# Nanobody edits against a bacterial RelE/ParE family toxin

The nanobody covers a surface formed by the N-terminal strand and neighbouring helices of its target, a bacterial type II toxin-antitoxin system RelE/ParE family toxin. Hydrophobic side chains lie at the centre of this surface, with charged ones around them. All structures and binding effects described here come from computation, and none has been measured experimentally.

Target sequence: MIKLRWTTQAVDDLEAIRSFIGNDSVAYADLVVARLLEAVKRLEHFPRSGRTVPELSDPQLREIIESPYRIVYRVRNETVEILTVFRASRLMPSVLGD

Starting nanobody: QVQLVESGGGVVQPGRSLRLSCAASGFTVRLYNTGWYRQAPGKQRELVASINIGGSSIYYADSVKGRFTISRDNSKNTMYLQMNSLKPEDTAVYYCAKEKAPHSDDEIDVWGQGTQVTVSS

Folding the sequences together gives this model.
Amino acid sequence: MIKLRWTTQAVDDLEAIRSFIGNDSVAYADLVVARLLEAVKRLEHFPRSGRTVPELSDPQLREIIESPYRIVYRVRNETVEILTVFRASRLMPSVLGD
Amino acid sequence: QVQLVESGGGVVQPGRSLRLSCAASGFTVRLYNTGWYRQAPGKQRELVASINIGGSSIYYADSVKGRFTISRDNSKNTMYLQMNSLKPEDTAVYYCAKEKAPHSDDEIDVWGQGTQVTVSS
């Protein structure tokens, strides 16, 4: 089984998502966070199930979509590293990784 | 401000149970690797149990497997340690801890103040 790691950026993104939604509904914020965590969990077993990131040319960078969010990750050395989680309508963060 | 506060310690007889609580503030507990450590007098602090981001992986030290259970209640932002079948060797100050952001290198970001557990007849 491949190792799953979260970068500081990706965790900060989840905290921000939870905080933003939580202004209206803490219960819904928790459900969204749970859904994002479940979507990422699959990558421990299927690390290449996401597509390559279309706006970047690095074949190690992949994404899965959990609408309306994009979850961007890198696959290397038997490790999946979650780099960022952001709304699909926004621009890709300019700095990825740790 | 990030803070962890332990409670639930006490003096109990061997074979009894205790449940420790770790209330977290300033961060979302399910989004980090968190765990319980203990330190007996004259010994180094040791990892007892841990649970990773999202809760998909749980670790127990061999000395507590089958007797202790780590869990989290996301609605209360609180982590627990259920300690069953307590033995005198479980006597220690128990600390909850939050790892730094998730390079998984076991570096602790924040410790609680600790709660004393004493198991004696």

Numbering is sequential along each chain, with no antibody scheme applied. In the starting binder's CDR1, Thr28 and Tyr32 hydrogen-bond to target Glu15 and rest against target Arg18 and Val11, respectively. Binder Arg30 touches target Ala34, and binder Leu31 sits among target Leu14, Glu15 and Leu37. In CDR2, Ile53 lies against target Trp6. In CDR3, Pro102 meets target Trp6 and Val11, while His103 hydrogen-bonds to target Asp98.

Each design is made from, and compared with, the best one so far, called the working design.

## Design 1

With p.Thr28Tyr, p.Ala101Leu and p.His103Asp, predicted binding is essentially unchanged. Binder Tyr28 keeps the backbone hydrogen bond to target Glu15 but loses the side-chain one, instead bonding to target Asp30 and reaching Val33. Binder Leu101 firms up a marginal contact with target Thr8, and position 103 trades its bond to target Asp98 for a salt bridge with Arg5. Gains and losses may cancel, and the starting sequence remains the working design.

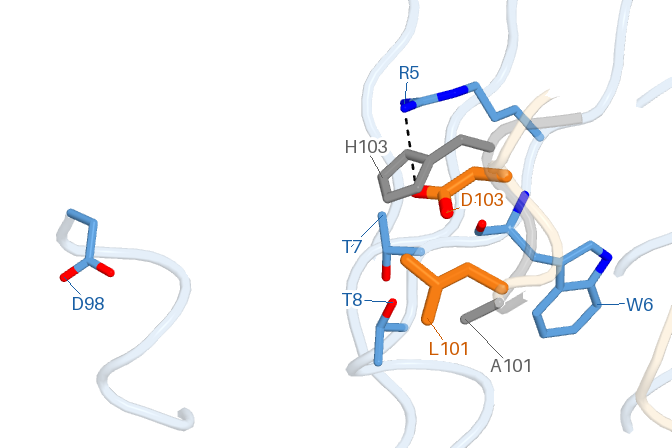
Edits p.His103Asp and p.Ala101Leu, with old side chains in gray, new ones in orange, and target Arg5, Thr8 and Asp98 in blue. Here and below, any dashes link polar atoms that lie close in one sampled model; only those that persist from model to model count as bonds in the text.

## Design 2

The CDR3 edits p.His103Thr and p.Ser104Asp increase predicted affinity. Binder Thr103 gives up the hydrogen bond to target Asp98 and finds no lasting partner. Position 104, previously unengaged, now forms salt bridges with target Lys3 and Arg5. A carboxylate suits these neighbouring basic side chains on the strand and plausibly explains the gain, although the edits are not tested separately. Both are carried forward.

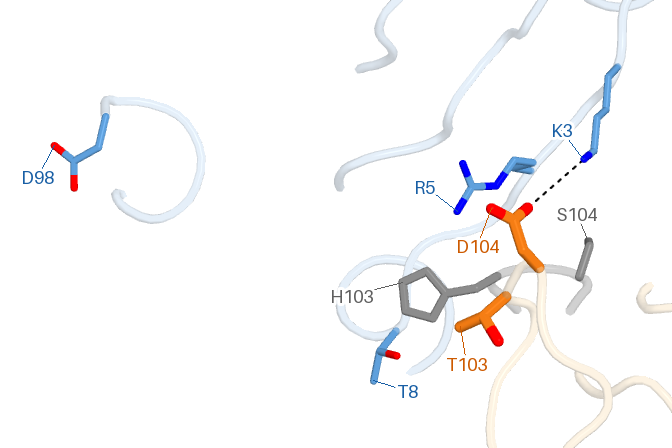
Edits p.His103Thr and p.Ser104Asp with target Lys3, Arg5 and Asp98.

## Design 3

Combining p.Tyr32Phe with p.Ile53Asn makes the modelled interaction much weaker. No reliable pose emerges, so only the old contacts offer clues. Phenylalanine lacks the hydroxyl with which binder Tyr32 can bond to target Glu15, and asparagine puts a polar amide where binder Ile53 lay against hydrophobic target Trp6 and Leu37. Either could be costly, and neither is kept.

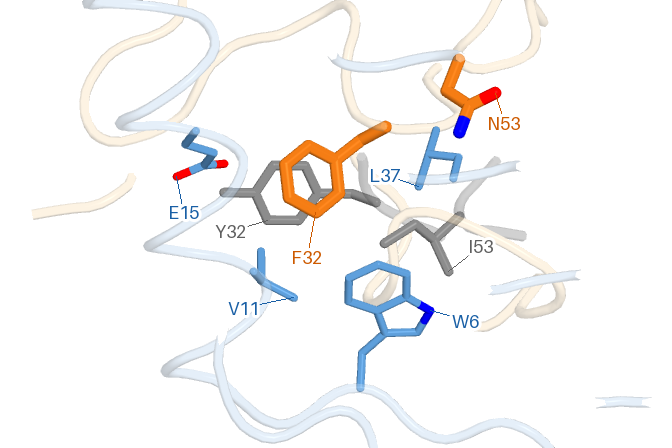
Edits p.Tyr32Phe and p.Ile53Asn with target Trp6, Val11, Glu15 and Leu37.

## Design 4

The pair p.Arg30Met and p.Pro102Asp is predicted to stabilize the complex. Binder position 30 shifts from target Ala34 and Leu37 to Val33. In CDR3, Asp102 replaces proline's contact with target Trp6 by a salt bridge to Arg5 and packing against Thr7 and Thr8, while binder Ala101 settles onto target Val11. Further negative charge beside the basic strand is a likely benefit. Both edits enter the working design.

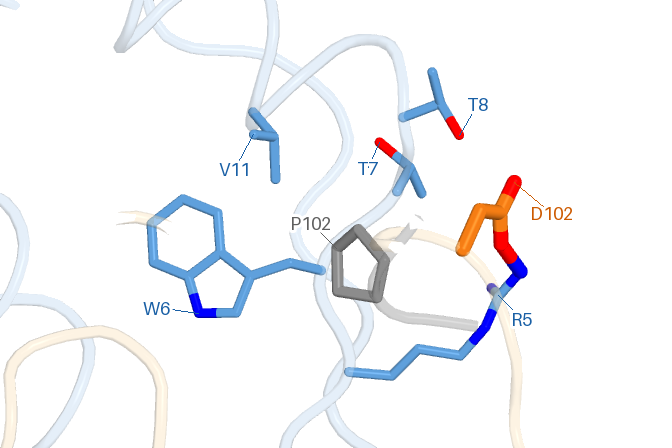
Edit p.Pro102Asp with target Arg5, Trp6, Thr7 and Thr8.

## Design 5

For p.Phe27His, p.Ser56Tyr and p.Ala101Val, the predicted effect is positive. In CDR2, Ser56 touched only target Lys41, whereas tyrosine also covers target Leu37 and hydrogen-bonds to the Glu38 backbone. Binder Val101 extends its contact from target Val11 to Thr7 and Thr8, and position 27 still only grazes target Glu15. The added packing may outweigh two drawbacks: binder Asp104 loses its bridge to target Lys3, and binder Asp102 approaches the like-charged target Glu81. All three edits are retained.

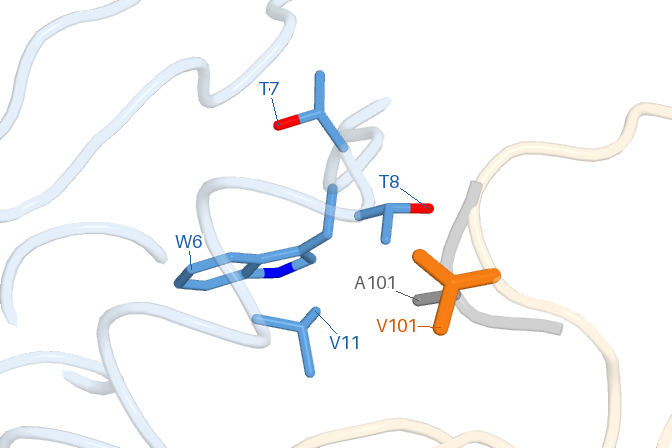
Edit p.Ala101Val with target Thr7, Thr8 and Val11.

## Design 6

Predicted affinity decreases sharply with p.Ile53Met and p.Val101Gln. Binder Met53 keeps target Trp6 and Leu37 and adds Val11. Binder Gln101 leaves target Thr7 but bonds to the Trp6 backbone, and binder Tyr32 loses its packing against target Glu15. These contacts do not readily explain so large a drop, though longer, flexible side chains may fit less well than compact, branched ones. The working design stands.

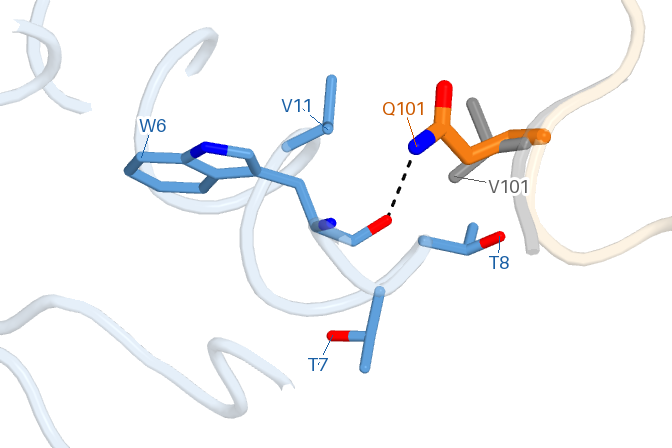
Edit p.Val101Gln with target Trp6, Thr8 and Val11.

## Design 7

Together, p.Gly54Leu, p.Val101Trp and p.Thr103Trp are predicted to destabilize the complex severely. Binder Gly54 and Thr103 previously just brushed target Leu37 and Arg5, respectively, while binder Val101 fitted against target Thr7, Thr8 and Val11. Every edit adds bulk, so crowding of CDR2 and CDR3 is plausible, but the new complex cannot be placed with confidence. The edits are dropped.

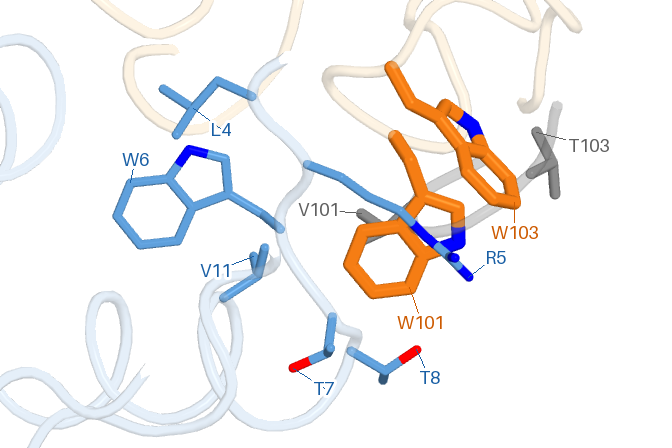
Edits p.Val101Trp and p.Thr103Trp with target Arg5, Trp6, Thr8 and Val11.

## Design 8

With p.Leu31Tyr and p.Asp104Glu, predicted binding is greatly reduced. The resulting pose is uncertain. In the working design, binder Leu31 nestles against target Leu14 and Glu15, while binder Asp104 currently has no persistent contact. Suspicion therefore falls more on the tyrosine, whose ring may be too large for this spot on the helix. Neither edit is adopted.

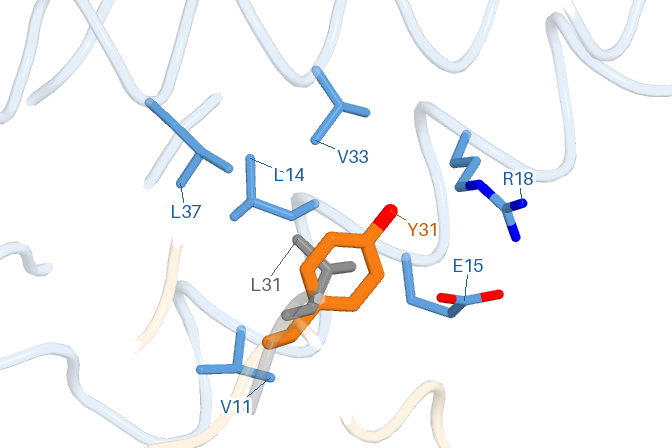
Edit p.Leu31Tyr with target Leu14, Glu15 and Leu37.

## Design 9

The modelled interaction gets weaker with p.Tyr56Ser, p.Val101Ala and p.Thr103Ser. Binder Ser56 retains target Lys41 but loses Leu37 and the bond to the Glu38 backbone. Binder Ala101 keeps target Thr8 and Val11 without Thr7, and position 103 stays at the fringe of target Arg5. Reduced packing probably outweighs a new backbone bond between binder Asp102 and target Trp6. The working design is unchanged.

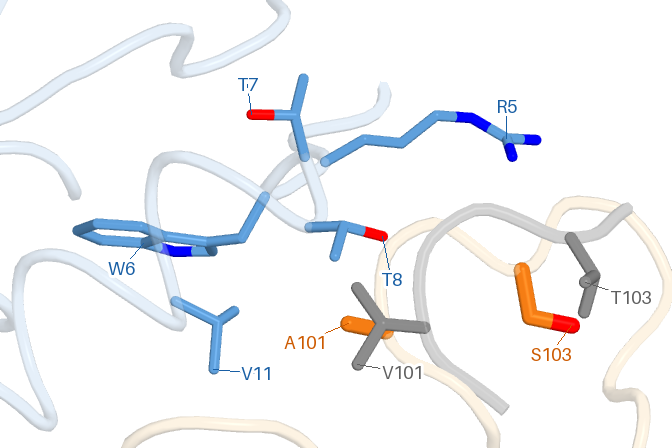
Edits p.Val101Ala and p.Thr103Ser with target Arg5, Thr7, Thr8 and Val11.

## Design 10

The predicted effect of p.Ile53Leu and p.Tyr56Asp, both in CDR2, is negative. Leucine meets target Trp6 and Leu37, as isoleucine did. Binder Asp56 gains a salt bridge with target Lys41 but gives up target Leu37 and the Glu38 backbone. A charge pair may be a poor exchange for aromatic packing here, although altered branching at position 53 could also matter. Both edits are set aside.

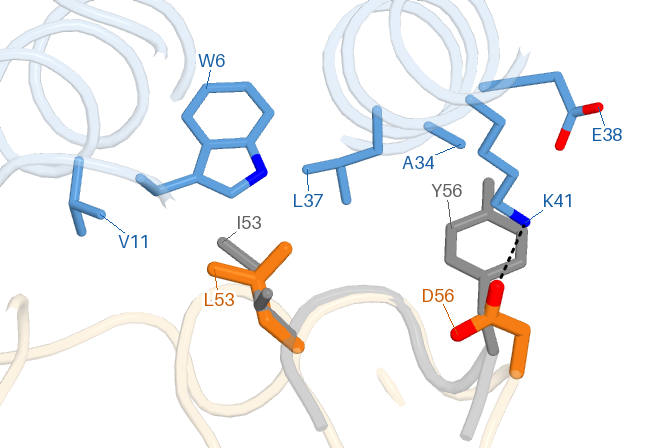
Edits p.Tyr56Asp and p.Ile53Leu with target Trp6, Leu37, Glu38 and Lys41.

## Design 11

With p.His27Phe, p.Met30Arg and p.Val101Ala, which all restore starting residues, the modelled interaction gets stronger. Binder position 27 remains peripheral, position 30 moves from target Val33 to Ala34, and Ala101 holds target Thr8 and Val11 but releases Thr7. The unedited binder Thr103 now lies against target Trp6 and hydrogen-bonds to its backbone, while binder Asp102 moves away from target Thr7 and Glu81.

Alanine may let CDR3 settle along the strand, but the same edit occurs in design 9, so any benefit appears to depend on the accompanying residues. This becomes the working design.

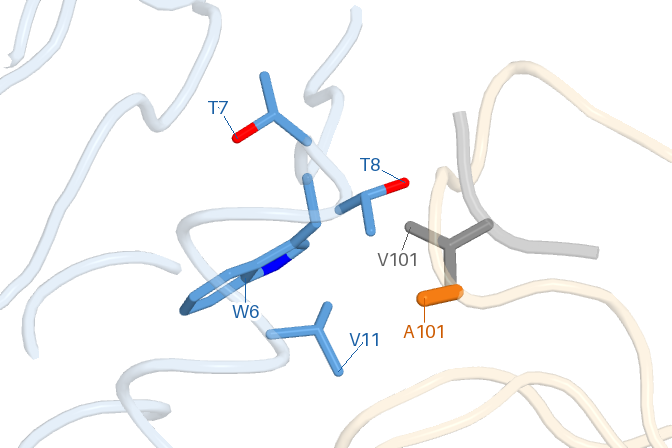
Edit p.Val101Ala with target Trp6, Thr7, Thr8 and Val11.

## Design 12

The edits p.Tyr32Arg and p.Asp102Tyr bring a large decrease in predicted affinity. Binder Arg32 keeps target Val11 and forms a salt bridge with Glu15, but no longer packs against that glutamate. Binder Tyr102 spreads over target Arg5, Trp6, Thr7 and Glu81 at the expense of the Arg5 salt bridge, and binder Thr103 loses its hold on target Trp6. The new contacts apparently cannot replace the old ones, and the edits are discarded.

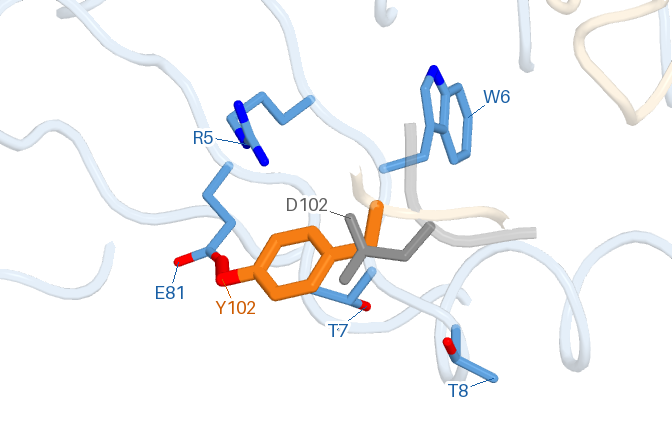
Edit p.Asp102Tyr with target Arg5, Trp6, Thr7 and Glu81.

## Design 13

Predicted binding is much reduced by p.Phe27Asn, p.Tyr32Ile and p.Thr103Glu, and no dependable pose results. Isoleucine cannot reproduce the hydrogen bond from binder Tyr32 to target Glu15, and glutamate may disturb the close fit of binder Thr103 against target Trp6. Binder Phe27 hardly meets the target but might support the shape of CDR1. None of the edits is carried forward.

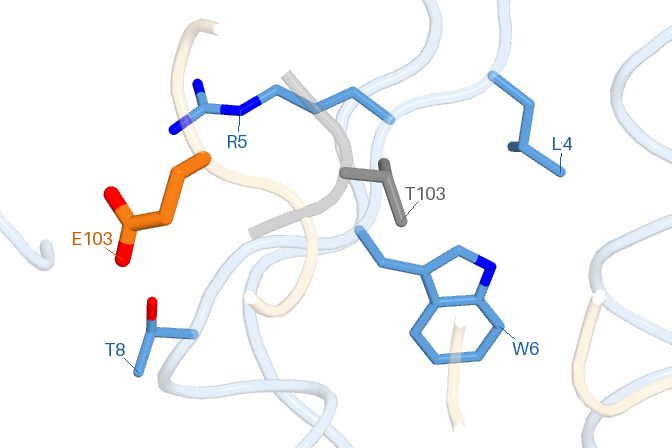
Edit p.Thr103Glu, overlaid on the working design's pose, with target Leu4, Arg5 and Trp6.

## Design 14

For p.Arg30Ser, p.Tyr32Val and p.Tyr56Phe, the predicted effect is strongly negative. The new contacts cannot be assigned reliably. The smaller CDR1 residues would probably reach less far toward target Ala34, Val11 and Glu15. Position 56, which in the working design now touches only target Lys41, keeps its ring and seems the mildest change. The working design stays.

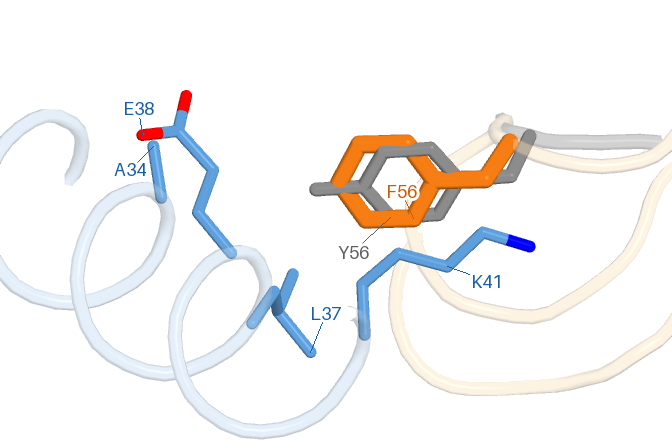
Edit p.Tyr56Phe with target Leu37, Glu38 and Lys41.

## Design 15

The modelled interaction becomes far weaker with p.Tyr32Leu and p.Tyr56Ile. Aliphatic side chains replace the rings that lay against target Val11 and Glu15 at one site and target Lys41 at the other. Hydrophobicity alone seems insufficient at one or both positions, although there is no trustworthy pose to confirm this. Neither edit is kept.

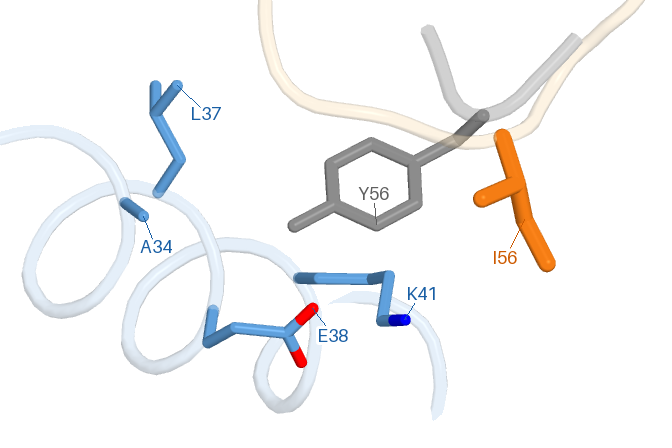
Edit p.Tyr56Ile with target Leu37, Glu38 and Lys41.

## Design 16

The CDR1 edits p.Phe27Asn and p.Leu31Asn are predicted to destabilize the complex greatly, leaving its geometry unresolved. Binder Leu31 sat among target Leu14, Glu15 and Leu37, and asparagine, though similar in size, is probably too polar for this largely hydrophobic patch. Binder Phe27 only skims target Glu15, so any effect there is likely indirect. Both edits are dropped.

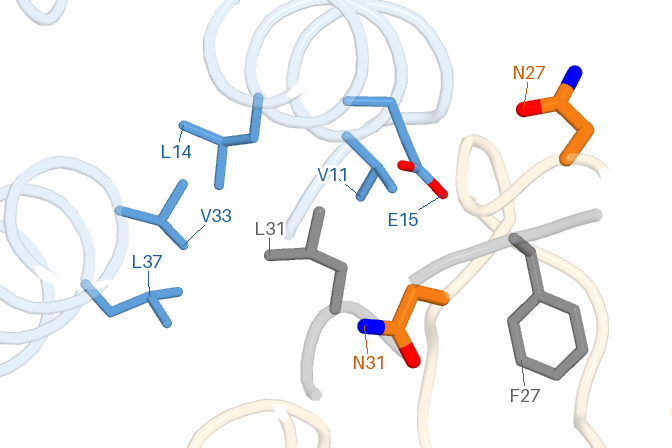
Edits p.Leu31Asn and p.Phe27Asn, overlaid on the working design's pose, with target Leu14, Glu15 and Leu37.

## Design 17

With p.Tyr32His, p.Asp102Thr and p.Thr103Met, predicted affinity decreases steeply. Binder His32 still hydrogen-bonds to target Glu15 but lacks tyrosine's packing. Binder Thr102 offers target Arg5 a backbone hydrogen bond in place of a salt bridge, and binder Met103 leaves target Trp6 for Arg5. Binder Asp104 also loses its bridge to target Lys3. Both loops thus appear less well anchored, and the working design is retained.

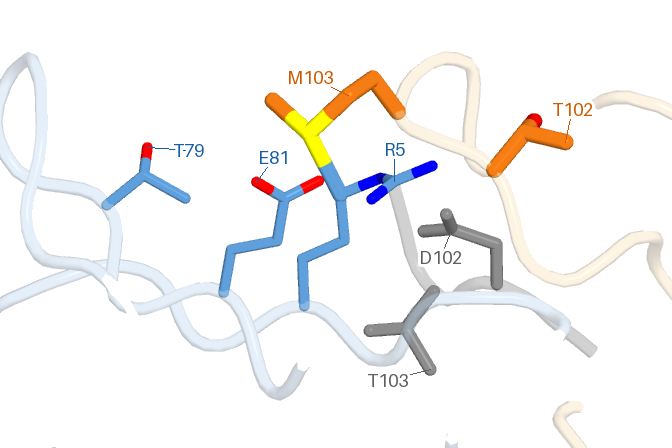
Edits p.Thr103Met and p.Asp102Thr, with the previous binder overlaid on the new pose, beside target Arg5, Thr79 and Glu81.

## Design 18

The set p.Leu31Phe, p.Ala101Thr and p.Asp104Tyr greatly reduces predicted binding and yields no clear pose. Tyrosine removes the charge that paired binder Asp104 with target Lys3 and Arg5 in the working design. Phenylalanine may crowd target Leu14 and Leu37, and threonine brings a polar group toward target Val11. Their contributions cannot be separated, and none is adopted.

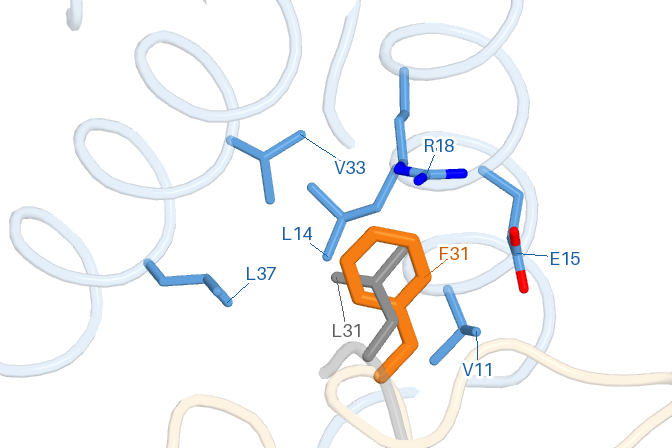
Edit p.Leu31Phe with target Leu14, Glu15 and Leu37.

## Design 19

Finally, p.Thr28Arg, p.Tyr32Phe and p.Asp102Gln make the modelled interaction much weaker. The CDR1 edits remove two hydroxyls that bonded to target Glu15, and the new arginine may be repelled by target Arg18. Neutral glutamine cannot maintain the salt bridge to target Arg5. These are inferences from the old contacts, since the new pose is unreliable. The edits are not kept.

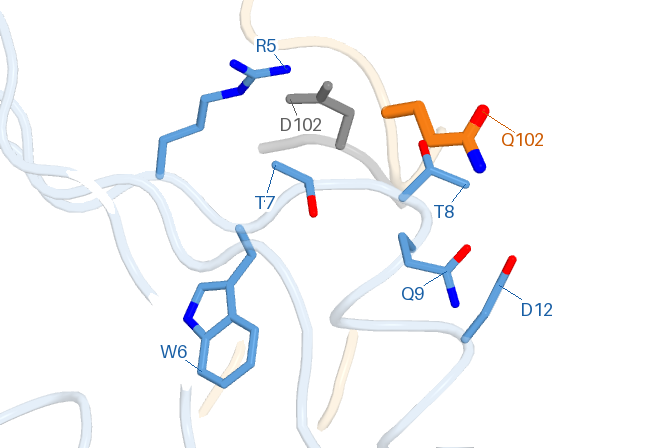
Edit p.Asp102Gln, overlaid on the working design's pose, with target Arg5, Trp6, Thr7 and Thr8.

## The resulting nanobody

Design 11 is the best overall, with a confidently modelled interface and predicted binding much improved over the start. Its net edits are p.Ser56Tyr, p.Pro102Asp, p.His103Thr and p.Ser104Asp.

Final nanobody: QVQLVESGGGVVQPGRSLRLSCAASGFTVRLYNTGWYRQAPGKQRELVASINIGGYSIYYADSVKGRFTISRDNSKNTMYLQMNSLKPEDTAVYYCAKEKADTDDDEIDVWGQGTQVTVSS

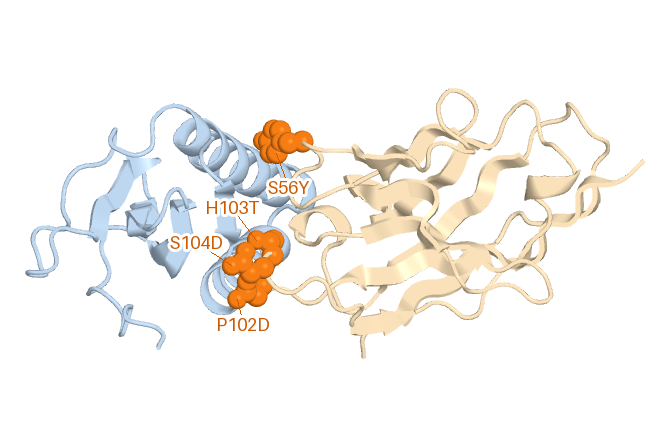
The final complex, with the target in pale blue, the binder in pale orange, and side chains that differ from the start as orange spheres.

## What this target wants from a binder

Along the target's strand, the predictions favor a compact, acidic CDR3. Binder Asp102 pairs with target Arg5, and binder Asp104 with target Lys3 and Arg5. Between them, Thr103 bonds to the backbone of target Trp6, while the small binder Ala101 rests on target Thr8 and Val11.

Across the helices, they favor closely fitted hydrophobic side chains beside hydrogen-bond donors. Binder Leu31 and Ile53 cover target Trp6, Leu14 and Leu37, binder Thr28 and Tyr32 supply hydroxyls to target Glu15, and binder Tyr56 lays a ring against target Lys41. Tyrosine at position 32 seems valuable because it combines packing with a hydrogen bond.

The predictions argue against aromatic or polar replacements for binder Leu31, replacing binder Tyr32 or Ile53, adding bulk to the final CDR3, or neutralizing its aspartates. Because every design combines edits, these preferences are inferred from patterns across the series.